The target is the molybdopterin synthase catalytic subunit from Sphingomonadaceae.

Target sequence: MKQVTISANPISTARALEPLENLGGGAIASFTGIARADSGVVALELEHYPGMTEQNLNALADQAMARWSLLGCVVIHRVGKIAVGEQVVVVATAAGHRAEALDACAFLIDRLKTDAAFWKKEHRSDGSALWVEAKGTDDARAEKWRD

Starting minibinder sequence: SNITVSANVTLHPDGRLTGSATVTSDDGEEFTDVALKRLDDDDDDLEDDEVPVLAMVFAKSGRVRKLKVVAKLIN

Modelled complex:
Amino acid sequence: MKQVTISANPISTARALEPLENLGGGAIASFTGIARADSGVVALELEHYPGMTEQNLNALADQAMARWSLLGCVVIHRVGKIAVGEQVVVVATAAGHRAEALDACAFLIDRLKTDAAFWKKEHRSDGSALWVEAKGTDDARAEKWRD
Amino acid sequence: SNITVSANVTLHPDGRLTGSATVTSDDGEEFTDVALKRLDDDDDDLEDDEVPVLAMVFAKSGRVRKLKVVAKLIN
């Protein structure tokens, strides 16, 4: 079972987990990314590259499913303008055992932060808006999964 | 691996960027696509024929990299 969704609609983590509940596994792991108020940020704006971003996310999900023999994998990523406190991304993994579910979930989150094809704009309280680059700490965390 | 992006762009009246980009790596990594987005910066250090852009680079391996690039504006 695999679901990869890019949508402007608000995310429901509970609905994202429903397809994983009856796959006969021993574990479900999930992560919900929330937009944070960092240094005057009031909203995020995310854009994807149509076609390429979908392909990119599907490839990451396929890698996770193969590497950890997952029973199911859900990746839901929001685009558009996202207020602080709203959900940005949900990743969920189902496996026979907890180690595989947890490791695959962590792999997907770390890789999404560096390898997902999204542009991110930060809207600030002073009315400014700036497109941002990836963080170096996110690159280091993603790199550990490539060995 | 380290990558270098060199881009030559035309800025259209509707705000679109078009042009070409060259991506090279220090380890021979192959690339399939590059996407560019104009940054809205007012940077006084840039020349008149320079456009600050955010580049998204797609490797054949599926790796995606994002970096800030100064592109050359062409007619």

All structures and changes in binding described here come from a computational assessment of predicted interfaces, and none is measured.

## Candidate 1: K37D

The mutation K37D, in strand 3 of the binder, gives a far poorer predicted binder than the starting design, which remains the baseline. K37 forms a salt bridge with target E47 and lies against target W119 and W131, an arrangement suited to lysine's charged tip and long hydrocarbon stem. The aspartate variant cannot be placed reliably on the target. Its short, acidic side chain probably gives up the tryptophan contacts while repelling E47.

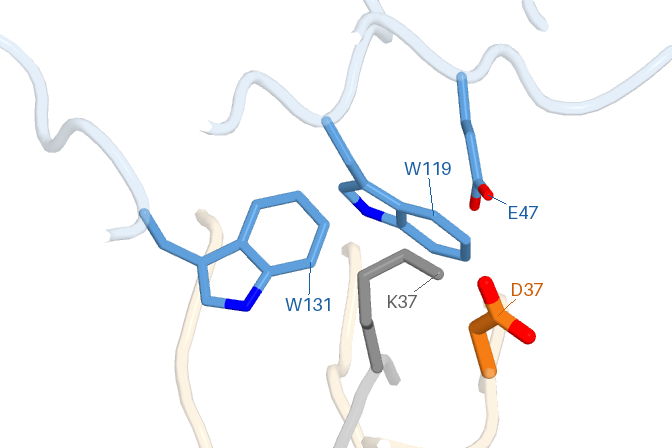
K37D is shown with the old side chain in gray, the new one in orange, and target E47, W119 and W131 in blue. The close-ups each come from a single predicted structure, whose polar contacts are dashed; a bond that most other predictions lack is treated as absent in the text.

## Candidate 2: F58Y

With F58Y, in strand 4, predicted affinity falls. The baseline phenylalanine rests on a largely nonpolar patch formed by target Y49, M52 and A117. Tyrosine adds only a hydroxyl group, yet no dependable complex emerges, which suggests that the patch has little room for a longer, more polar ring.

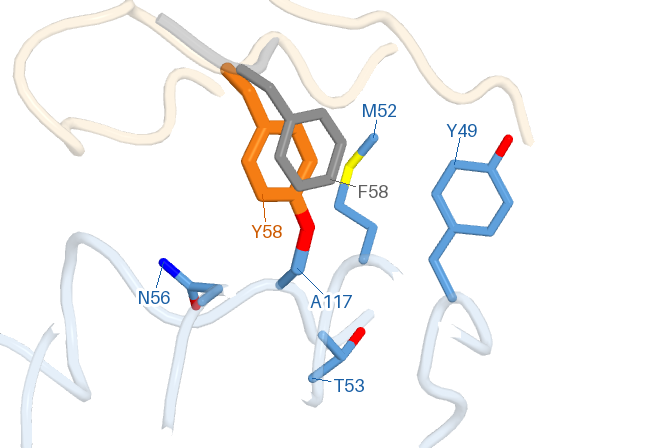
F58Y is shown among target Y49, M52, T53, N56 and A117.

## Candidate 3: L54A+F58G

The strand 4 pair L54A+F58G leaves predicted affinity about the same and is not retained. Binder A54 keeps the leucine's contact with target W119, whereas G58 only grazes target M52. Elsewhere, the backbone of binder G62 gains a hydrogen bond to target N56, binder V64 exchanges target D115 for M52 and N56, and binder R63 stops packing against target R146. The new contacts may offset the missing ring, which appears dispensable in this combination.

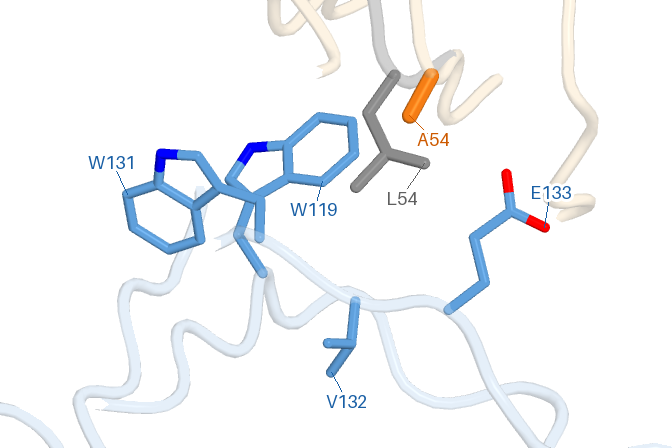
L54A is shown beside target W119, W131, V132 and E133.

## Candidate 4: R63K

R63K, in strand 5, performs on a par with the baseline in silico, and the arginine stays. R63 makes a salt bridge with target E143 while lying against the like-charged target R146. Lysine loses the bridge and the packing but remains near R146, and binder D33 and L54 gain contacts with target Y49 and E133, respectively. Either the bridge contributes little or these gains compensate for it.

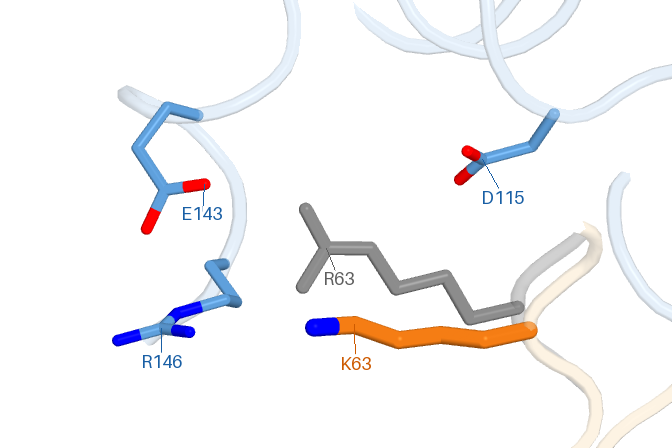
R63K is shown with target D115, E143 and R146.

## Candidate 5: L54G+L67F

The candidate carrying L54G+L67F is predicted to bind much more weakly. In the baseline, L54 leans on target W119, while L67, in strand 5, only brushes target E133. The variant has no well-defined binding mode. Glycine removes a packing side chain and may loosen strand 4, and the larger phenylalanine may fit badly, but the two effects cannot be separated.

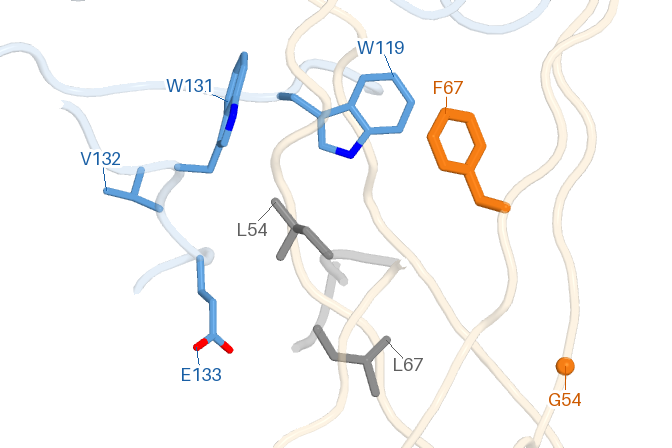
L54G+L67F is overlaid on the baseline pose, with target W119, W131, V132 and E133.

## Candidate 6: M56K+K66T

M56K+K66T underperforms the baseline in silico. Binder M56, in strand 4, nestles against target A117, F118 and W119, and binder K66, in strand 5, donates a hydrogen bond to the backbone of target A116. The new contacts are too uncertain to describe. Plausibly, lysine brings a charge onto a hydrophobic surface, or threonine is too short to reach the target backbone, or both.

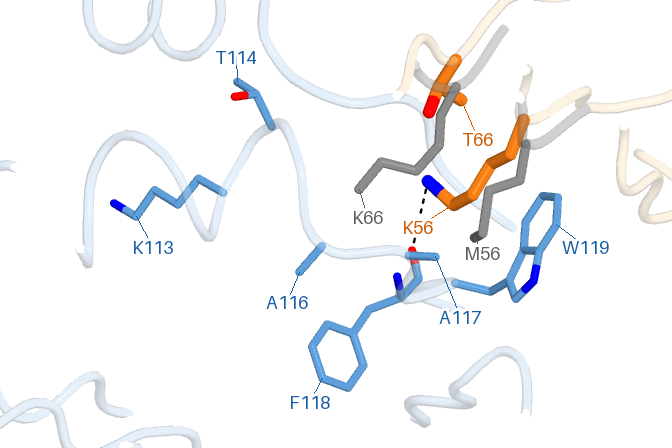
M56K+K66T is shown near target residues including A116, A117, F118 and W119.

## Candidate 7: K37I

The K37I candidate is expected to be a weaker binder than the baseline. Isoleucine could in principle cover part of target W119 and W131, as the lysine stem does, but it cannot pair with target E47. Although the model does not settle on a bound arrangement, the result suggests that hydrophobicity alone is insufficient here.

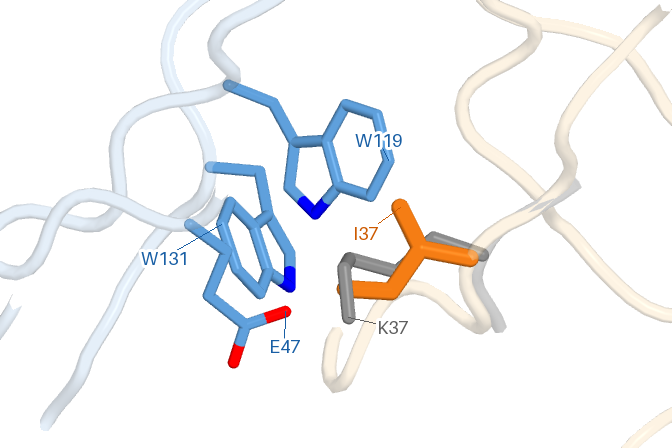
K37I is shown against target E47, W119 and W131.

## Candidate 8: D33A

Predicted affinity is essentially unchanged by D33A, in strand 3, and the baseline stands. The aspartate makes only glancing contact with target Y49 and M52, and alanine keeps a faint contact with M52. The carboxylate therefore seems to contribute little in this background.

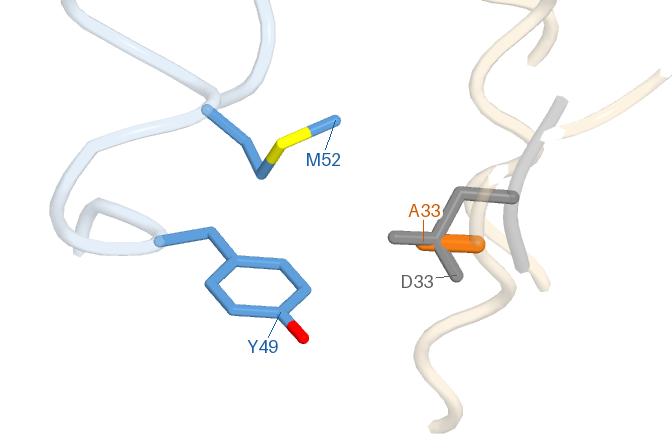
D33A is shown next to target Y49 and M52.

## Candidate 9: K37L+R63E

With K37L+R63E, predicted affinity falls sharply. Both mutations remove a positive partner from a salt bridge, since K37 pairs with target E47 and R63 with target E143. No trustworthy complex is obtained, but leucine cannot replace the first bridge, and glutamate may turn the second into a repulsion. This candidate alone does not show how the loss is shared.

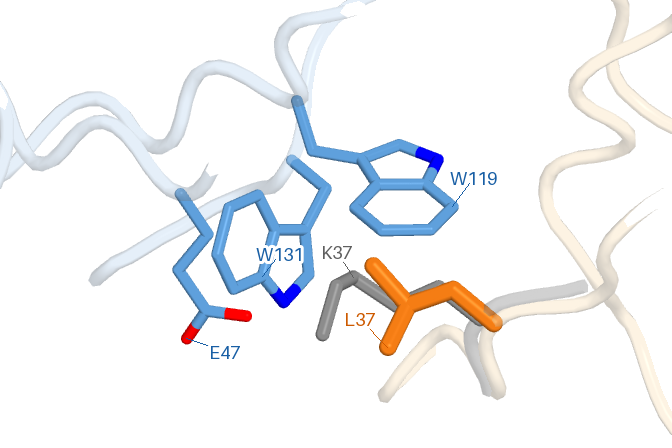
K37L is superimposed on the baseline pose, with target E47, W119 and W131.

## Candidate 10: K37G

K37G yields a much poorer predicted binder. Glycine has no side chain to offer target E47, W119 or W131, and the binder's placement becomes uncertain. Glycine and aspartate both cost more than isoleucine, consistent with a position where nonpolar bulk supplies part of the benefit and positive charge adds to it. Their low propensity to form strands may also contribute.

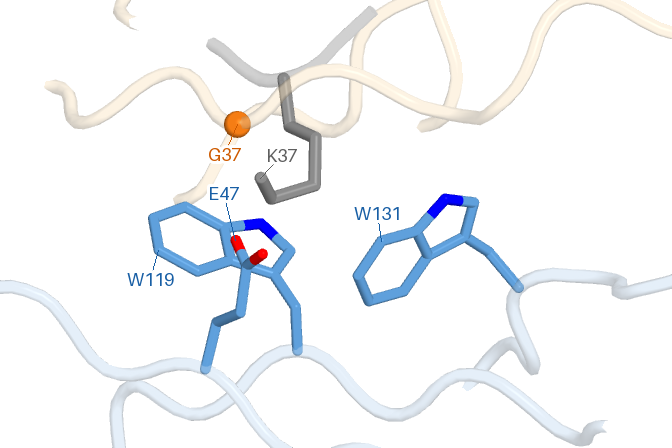
K37G is shown alongside target E47, W119 and W131.

## Candidate 11: M56E+K68V

M56E+K68V underperforms in silico by a wide margin. In the baseline, M56 covers target A117, F118 and W119, while K68, in strand 5, lies against target E133 and hydrogen-bonds to it through the binder backbone. The variant's own contacts cannot be assigned. Charges of both signs at position 56 have now accompanied a loss, pointing to a need for a nonpolar residue, although each comes with a second mutation.

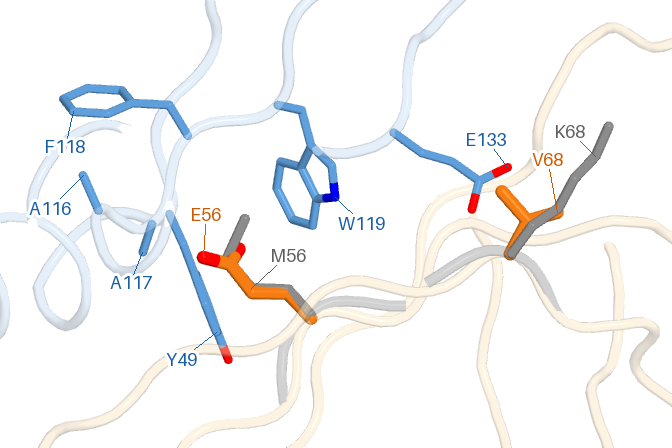
M56E+K68V is laid onto the baseline pose, with target Y49, A116, A117, F118, W119 and E133.

## Candidate 12: R63P+K66L

The strand 5 pair R63P+K66L is predicted to bind more weakly than the baseline. It removes the side chains that form the salt bridge to target E143 and the hydrogen bond to the backbone of target A116. Proline, lacking a backbone amide hydrogen, may also distort the strand. Without a reliable model of the complex, any of these could be responsible.

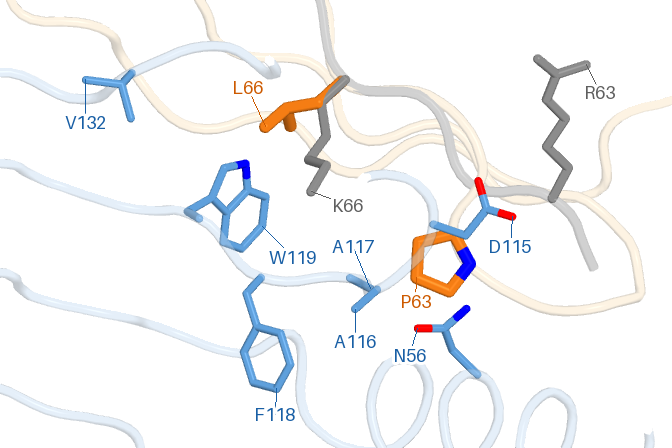
R63P+K66L is overlaid on the baseline pose, near target residues including N56, D115, A116 and F118.

## Candidate 13: R63E

On its own, R63E makes a poorer predicted binder. The bound geometry is unresolved, but glutamate would bring negative charge toward target E143, the arginine's partner, and nearby target D115. Because lysine is tolerated without the salt bridge, charge may matter more than that particular pairing. The loss is smaller than for K37L+R63E, implying that K37L adds a penalty in that pair.

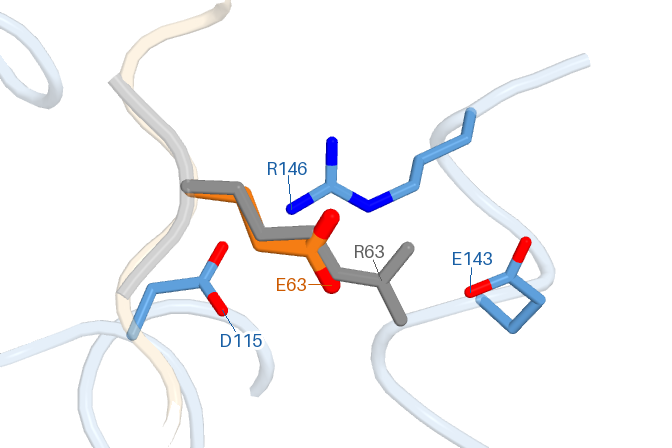
R63E is superimposed on the baseline pose, with target D115, E143 and R146.

## Candidate 14: L54E

The L54E candidate is predicted to bind more tightly and becomes the baseline. Glutamate preserves the leucine's contact with target W119, adds packing against target E133 and accepts a hydrogen bond from the backbone of target A134. Its methylene groups apparently satisfy the tryptophan while its carboxylate reaches a donor that leucine cannot use.

The surrounding contacts also shift. Binder loop residue L39 moves from target W131 to V132 and E133, and binder D33 settles against target Y49. Binder R63 and V64 lose their packing with target R146 and D115, respectively.

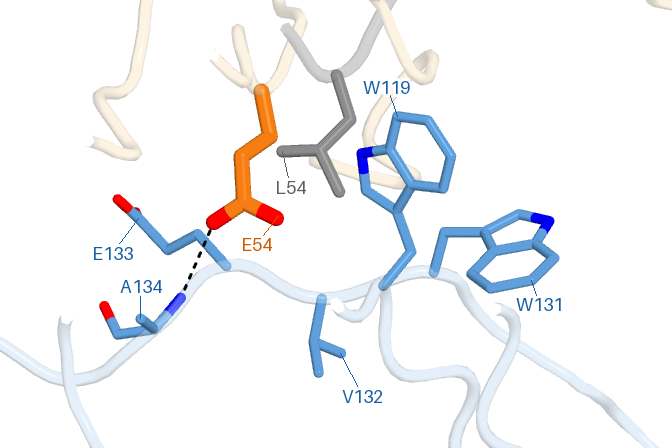
L54E is shown with target W119, W131, V132, E133 and A134.

## Candidate 15: R38K+D41T

When R38K+D41T is added to the L54E baseline, predicted affinity rises, and both mutations are carried forward. Binder position 38, in strand 3, only skims target W131 as either arginine or lysine. Position 41, in a loop, has no persistent target contact before or after. The contacts do not explain the gain, and neither mutation can be credited individually.

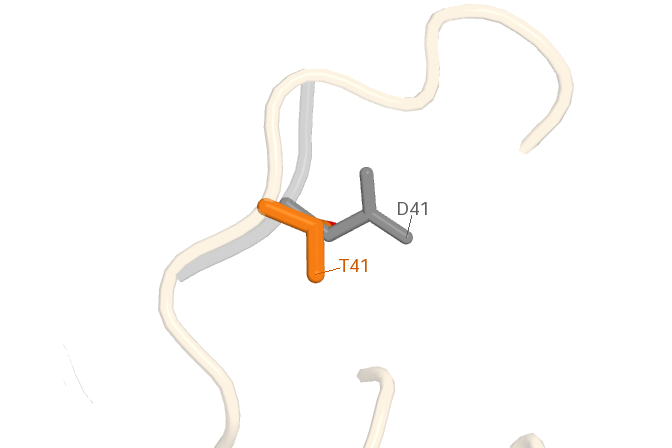
D41T is shown with no target residue close enough to be drawn.

## Candidate 16: F58M

F58M outperforms the R38K+D41T+L54E baseline in silico and is retained. Where phenylalanine contacts target Y49, M52 and A117, methionine lies along the target helix at M52 and Q55. Binder D33 and M56 also come to rest on M52, with D33 giving up its packing and hydrogen bond to Y49.

The backbone of binder G62 gains a hydrogen bond to target N56, as it does with L54A+F58G. Removing the rigid ring may let this part of the binder approach the helix, a reading that also fits the weaker predicted binding of F58Y.

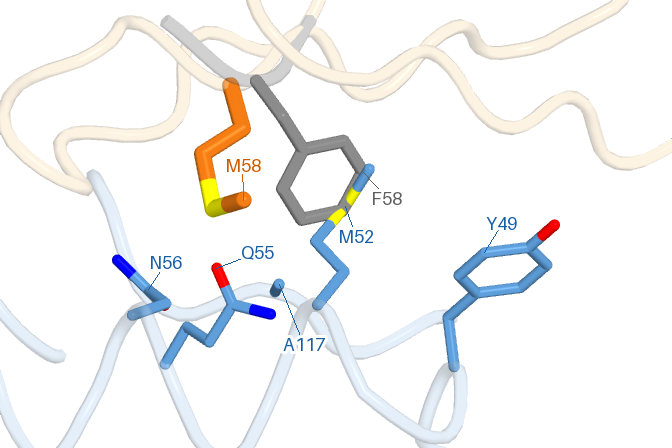
F58M is shown among target Y49, M52, Q55, N56 and A117.

## What the predictions favor

The best design overall is R38K+D41T+L54E+F58M, which has a confidently modelled interface and is expected to be a far stronger binder than the starting design.

Final sequence: SNITVSANVTLHPDGRLTGSATVTSDDGEEFTDVALKKLDTDDDDLEDDEVPVEAMVMAKSGRVRKLKVVAKLIN

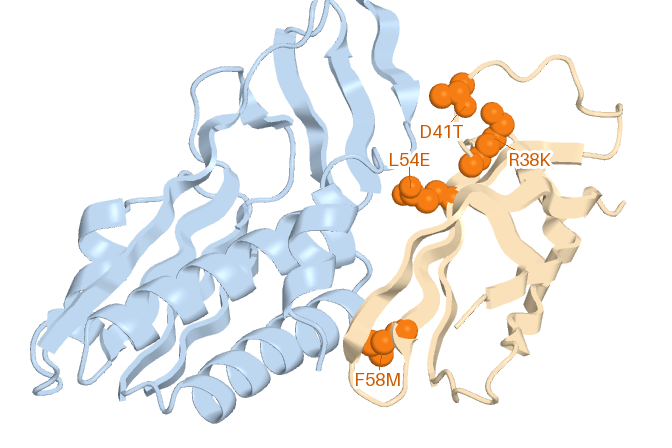
The whole final complex is shown with the target in pale blue, the binder in pale orange and the side chains that differ from the start as orange spheres.

The predictions favor a nonpolar center on the binder's sheet, where A35, M56, M58 and V64 together cover target Y49, M52, A117, F118 and W119. Position 56 appears best kept hydrophobic, and flexible methionine is preferred to an aromatic ring at 58.

Around this center, they favor long side chains with polar ends. Lysine at binder position 37, which spans target W119 and W131 and pairs with E47, has the clearest support, and glutamate at 54 combines packing on W119 with a hydrogen bond to the target backbone. Position 63 seems to suit a positive charge, and in the final model its arginine pairs with target D115 rather than E143, despite the nearby target R111. Binder K66 bonds to the backbone of target A116 and F118, binder K68 forms a salt bridge with target E133, and binder D40 and G62 hydrogen-bond to target W131 and N56, respectively, although none of these four positions is tested alone.

The predictions disfavor replacing binder K37, placing an acid at 63 or introducing tyrosine at 58. On the less direct evidence of paired mutations, they also argue against a charge at 56, glycine at 54 and proline at 63.